# Side-chain swaps in a nanobody against a NADAR domain protein

The target is a NADAR domain-containing protein from Gammaproteobacteria, and the sequence used may be just one domain of it.

Target sequence: MRTETSVYVSMTDEENPLSTVSPQPFSLDDGEWPTAEHYVLAMQFEDPALRAEIRSVLDPQQARKLAKRHKRHLRSDWESVRRVYMTRAIYTRCLSHPASARALLETGDKRIVESSLYDYYWGCGRDGRGVNTYGEVLMDIREKLRSAGAVSPVPPASQTHAPPD

Starting nanobody: EVQLVESGGRLVRTGGSLRLSCAASGFTFSSYAMGWFRQAPGKEREVVAAISSKGRFKWHADSVKGRFTISRDNAKNTVYLQMNSLKPEDTAVYYCAASENYLLKEDSVDYWGQGTQVTVSS

Folding the sequences together gives this model.
């Protein structure tokens, strides 16, 4: 049961614009990425050739399988950098796609929860004890988008003095 | 047995439009990425467009971007290529291709159609 205080997002839900697999391409680090999932999968590795190979796969699920085949080459600092790379991908996507930014802002002040039953880092896991890092990334970016709009040197063109919310 | 049967190729004038279809059978269509390749006389076969198994990810070659649109209907086991603003350079045999691998390059194609001729006249 969901309450009005929480929004649930699955990272693997291609229909949800807040997922990592949403088909909203963006440019980052001199590459064009089909999804945020592709970017984060590629950043698991330092080898530029492997990053390019992962970027070239059309479907994010197949890109995940490709990355798993190379798990022996996972960069040693992955656990320390993975949140930063996810944040860069989602933020860049929001800047590139107004619809992505709107979908995130439309969550209001609700807690955002990644609904994976098995991922205890990005999501909450089966027992709800996971870190929910993906939800935290989304909420951080939501707040950054609001702050950028609230302190604009030139107010956006809109109805007179109406705030966005 | 796997079959990919293209249709819709014909002679059209420069600036015209044409829609290619490819009917698939003999495999689980919704599990395969689909693509269109073309081969002009004296040239190597090249990928023109690709679409993921659920249709959410599409790719078009720069030479056709904005003019051609790939689509699919998984209920009808059919992939389409809508071709607008046709140029003489688009003259080629167009091939339907299927791959379980989403790297739609000639080496990764599992099944090919027989091809349909598109000719664009001045």

The site on the target combines loop residues (E14, E15, V21, P23, T35, V57, L58 and D59) with helical ones (S56, P60, Q62, L66 and R69). All structures and binding changes here come from computation, not from laboratory measurement.

Each step makes one or more swaps in the parent, meaning the best binder so far. The first parent is the starting nanobody, which has no reliable modelled position on the target.

## 1. What does F57Y do in CDR2?

It brings a large predicted gain and is carried forward. The binder now has a defined position, with its Y57 lying against target P23, T35, L58 and P60 and hydrogen bonding to the backbone of target V21. Tyrosine differs from phenylalanine only by a hydroxyl, so that group probably anchors a ring already suited to this largely nonpolar patch.

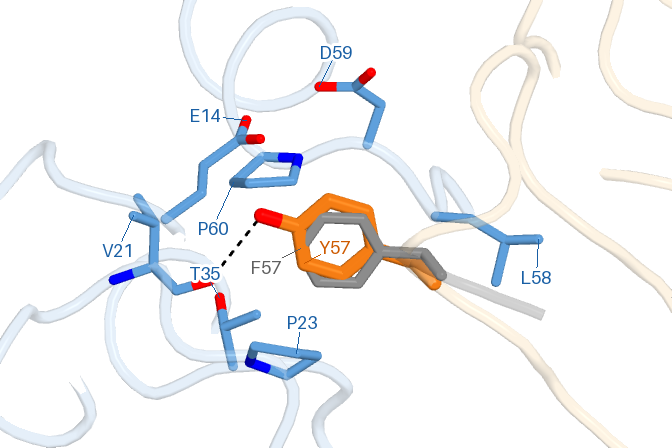
F57Y near target E14, V21, P23, T35, L58, D59 and P60, with the old side chain gray, the new one orange and target residues blue. In every panel, a dashed line is a polar contact in that particular model; the discussion ignores those that don't recur across predictions.

## 2. How does the binder respond to I51W?

Predicted affinity is far lower, and the parent stays. Binder I51, in CDR2, only grazes target L58, and with W51 the complex cannot be placed reliably. This position usually faces into a nanobody's own fold, so the bulky tryptophan may distort the loop that carries Y57.

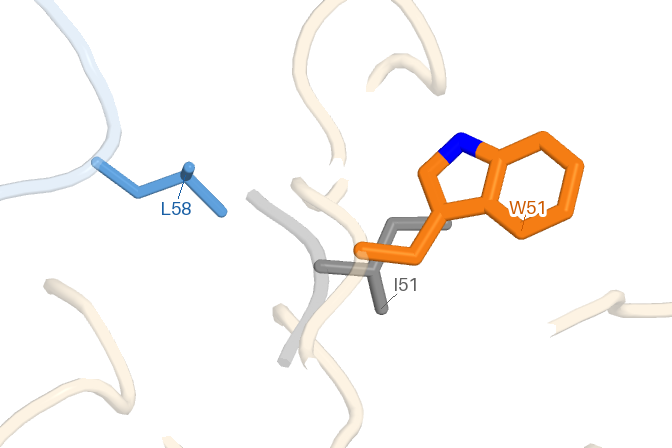
I51W beside target L58.

## 3. What follows from R56Y?

The result is a predicted gain, and Y56 joins Y57 in the parent. Binder R56, in CDR2, forms salt bridges with target E14 and E15 and rests against them and P23. Y56 still lies along the glutamates and hydrogen bonds to E15, while binder K54 picks up a salt bridge with E14. Sharing the work may suit this acidic loop, with tyrosine supplying surface and lysine supplying charge.

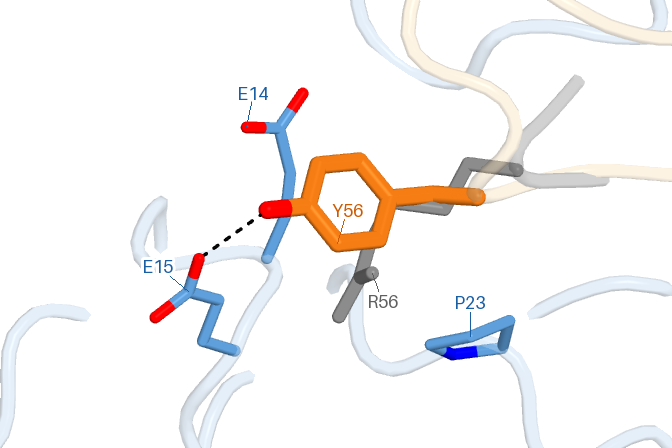
R56Y with target E14, E15 and P23.

## 4. What happens when S52R, Y56W and L104M come together?

They cause a large predicted loss, leaving no dependable model of the complex. In the parent, binder S52 sits against target L58, Y56 engages the target's glutamates, and L104 in CDR3 makes no lasting contact. Arginine may be too long for the serine's place, or tryptophan may fit the acidic loop poorly, but no single swap can be blamed.

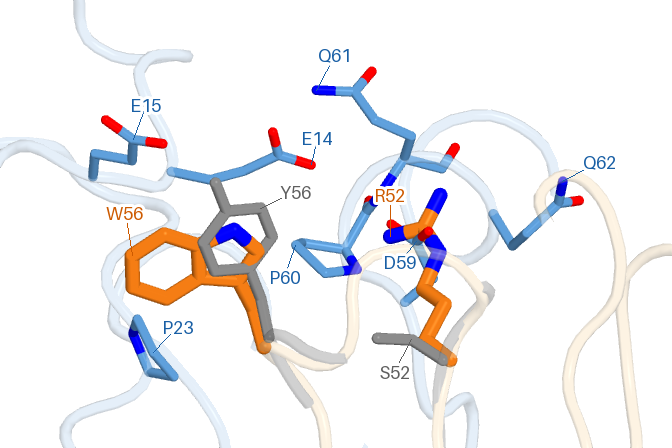
Y56W and S52R, with the variant laid onto the parent's pose, near target E14, E15, P23 and D59 to Q62.

## 5. Where do Y56R, Y57F and Y102L lead?

Predicted affinity drops sharply. Binder R56 regains its salt bridges with target E14 and E15, while binder K54 loses its own with E14. F57 keeps most of the tyrosine's neighbors but cannot hydrogen bond to target V21. In CDR3, Y102 rests on target L58, whereas L102 only skims target S56, V57 and L58. Undoing both earlier gains could explain the loss, so the share due to Y102L is unknown.

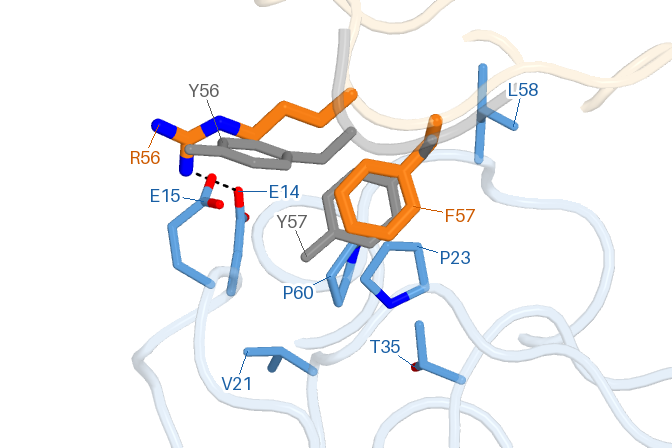
Y57F and Y56R among target E14, E15, V21, P23, T35, L58 and P60.

## 6. What is the effect of Y57R?

It produces a large predicted loss. The parent's Y57 nestles among target E14, P23, T35, L58, D59 and P60 and bonds to the V21 backbone, while the R57 variant has no trustworthy placement. Despite the nearby acids, a flexible, charged chain seems a poor substitute for a flat ring against prolines and leucine.

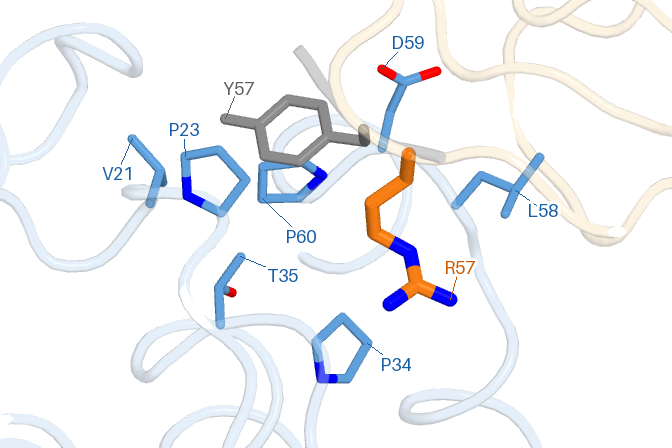
Y57R near target V21, P23, P34, T35, L58, D59 and P60.

## 7. How does Y102T fare in CDR3?

Predicted affinity is about the same, so the parent keeps Y102. The tyrosine leans on target L58, and the smaller threonine leans on target V57 instead. One nonpolar contact apparently stands in for another, suggesting that the ring is dispensable in this parent.

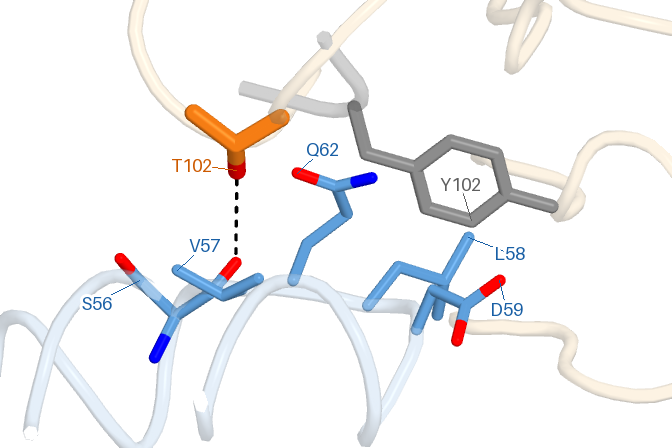
Y102T beside target S56, V57, L58, D59 and Q62.

## 8. What comes of combining A33L, Y56K and Y57F?

A large predicted loss follows, and the binder's position becomes uncertain. The parent's A33, in CDR1, has no consistent contact, but its Y56 and Y57 hydrogen bond to target E15 and V21, respectively. Removing the Y57 hydroxyl is a likely contributor, given step 1, although the other swaps may add to the damage.

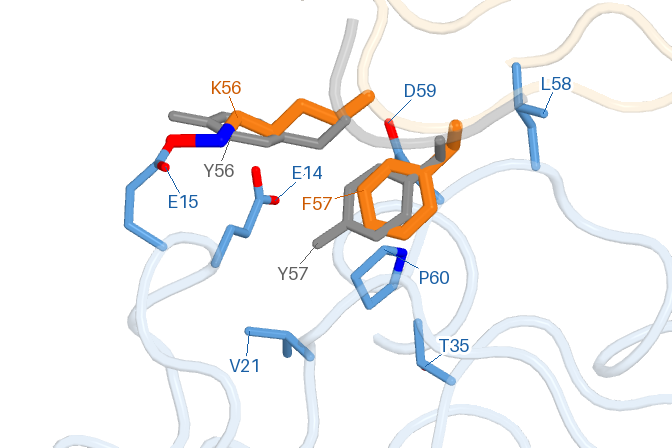
Y57F and Y56K with target E14, E15, V21, T35, L58, D59 and P60.

## 9. What does A50L do?

It leaves predicted affinity essentially level and is not kept. Binder A50, in CDR2, only brushes target L58, and L50 does no more. The extra hydrophobic bulk seems to be accommodated without adding useful contact.

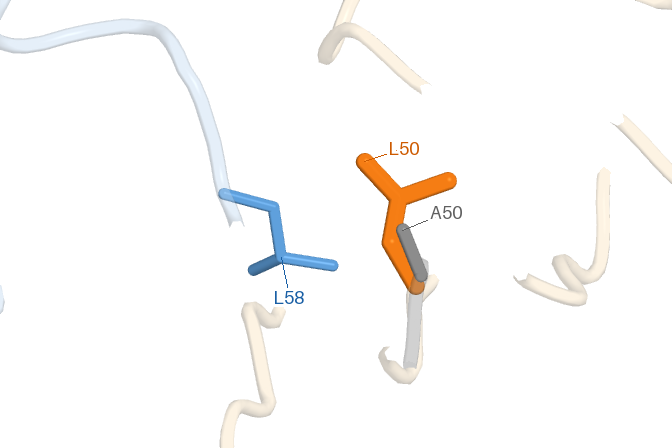
A50L next to target L58.

## 10. How does Y57K compare with the parent?

Its predicted affinity is much lower, and no convincing complex emerges. Lysine lacks the ring that covers target P23, T35, L58 and P60, as well as the rigidly held hydroxyl that reaches the V21 backbone. Taken with the arginine and phenylalanine variants, this suggests that binder position 57 needs both features.

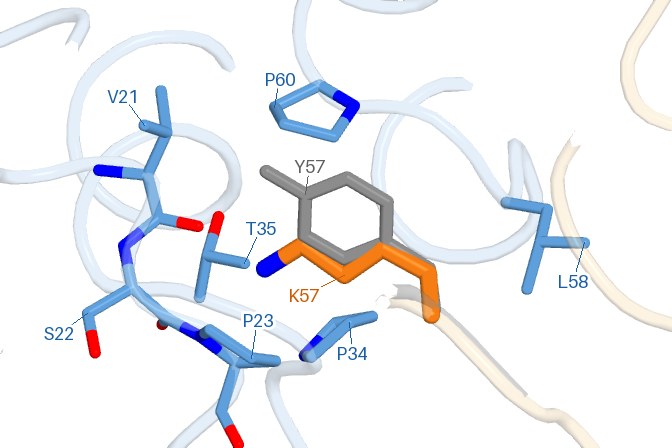
Y57K, with the variant laid onto the parent's pose, near target V21, S22, P23, P34, T35, L58 and P60.

## 11. What happens with A33N in CDR1?

Predicted affinity hardly moves, and the parent stays. Neither alanine nor asparagine holds a contact with the target here, so the new amide appears to have no partner across the interface.

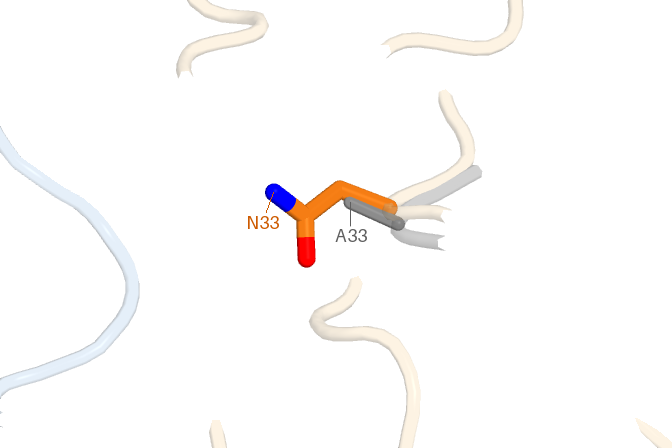
A33N, with no target residue close enough to be drawn.

## 12. What do K54I, Y56I and Y102F do together?

They give a predicted loss. Binder I54 gives up the lysine's salt bridge with target E14 and finds nothing lasting in its place. I56 touches target E14 and P23 but lacks the hydrogen bond to E15, and F102 trades contact with target L58 for a light brush along S56, V57 and L58. Stripping polar partners from the acidic loop is a plausible cause, though the swaps are not separated.

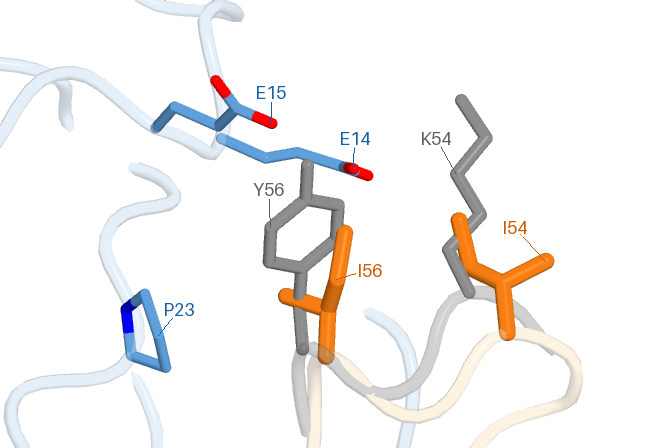
Y56I and K54I with target E14, E15 and P23.

## 13. How do N101E, Y102V and L103F play out in CDR3?

There is no clear predicted gain or loss, and the set is not carried forward. Binder E101 loses the asparagine's faint contact with target Q62. V102 meets target D59 and Q62 as well as L58, and F103 reaches target V57 and L66, where L103 has no stable contact. The added contacts do not explain the flat result, so a broader footprint alone is a poor guide.

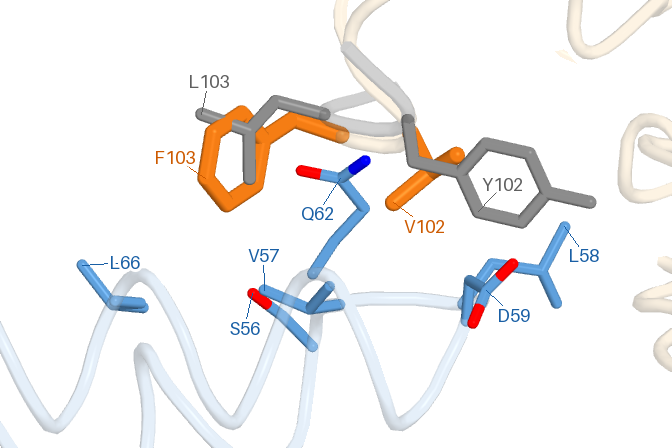
Y102V and L103F near target S56, V57, L58, D59, Q62 and L66.

## 14. What results from A33N, L103F and L104P?

Predicted affinity is higher, and all three swaps enter the parent. None of the old residues contacts the target consistently. Now binder N33 hydrogen bonds to target Q62, and binder E100 gains a backbone hydrogen bond to the same residue. F103 lightly touches target S56, V57 and L58, and P104 just reaches S56.

A33N alone is neutral in step 11, and L103F belongs to a neutral set in step 13. Proline may restrain CDR3 in a shape that brings Q62 within reach, but L104P is not tested alone, so the credit belongs to the combination.

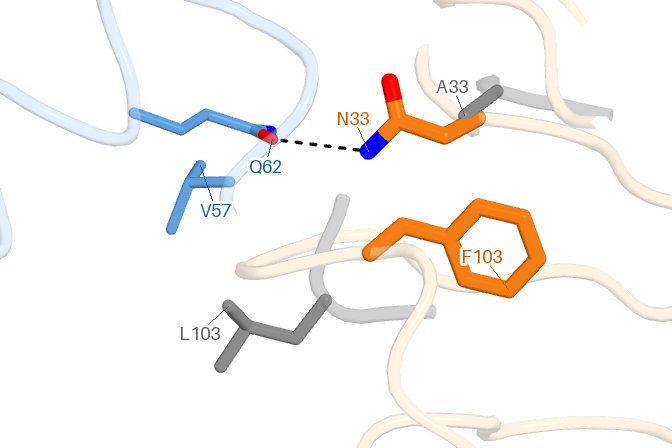
L103F and A33N with target V57 and Q62.

## 15. What is the effect of Y56H?

It lowers predicted affinity, so Y56 stays. Binder H56 hydrogen bonds to target E14 and E15 but lies against only E14, whereas tyrosine covers E15 as well. The smaller ring may lose more in surface contact than it recovers through hydrogen bonding.

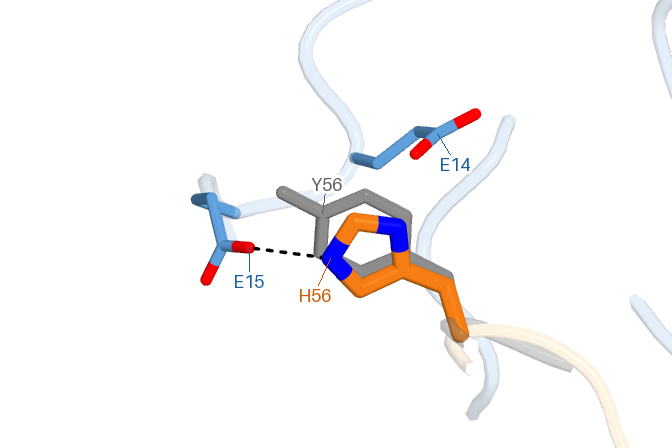
Y56H beside target E14 and E15.

## Which design comes out best?

The design from step 14 is best, with a large predicted gain over the start and a confidently modelled interface. It carries A33N, R56Y, F57Y, L103F and L104P.

Final nanobody: EVQLVESGGRLVRTGGSLRLSCAASGFTFSSYNMGWFRQAPGKEREVVAAISSKGYYKWHADSVKGRFTISRDNAKNTVYLQMNSLKPEDTAVYYCAASENYFPKEDSVDYWGQGTQVTVSS

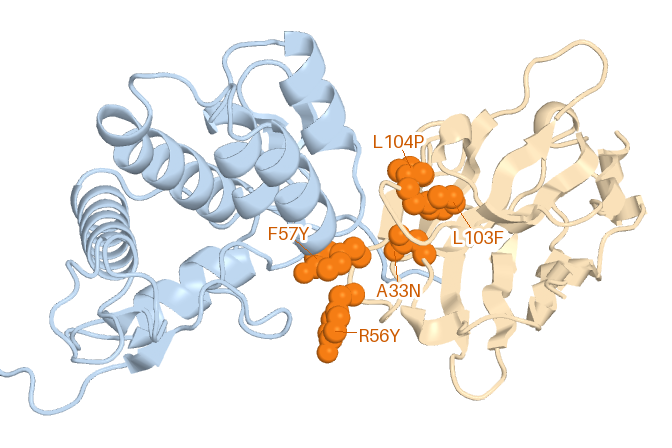
The whole final complex, with the target pale blue, the binder pale orange and side chains that differ from the start as orange spheres.

## What does this target want from a binder?

Above all, the predictions favor tyrosine at binder position 57, with its ring against target P23, T35, L58 and P60 and its hydroxyl at the V21 backbone. For the target's E14 and E15, they favor a tyrosine at 56 that both covers and hydrogen bonds, supported by a salt bridge from lysine at 54. The binder's small A50 and S52 rest against target L58, and leucine at 50 offers no predicted advantage.

Outside CDR2, the predictions favor binder N33, F103 and P104 as a set, with N33 and E100 hydrogen bonding to target Q62. In the final complex, binder Y102 lies against target V57 and L66 and hydrogen bonds to R69, although threonine serves about as well in an earlier parent.

The predictions argue against phenylalanine, arginine or lysine at binder position 57, arginine or histidine at 56, and tryptophan at 51. Bulkier residues at 52 and 56, or isoleucines at 54 and 56, also look unfavorable, though that evidence comes only from combined swaps.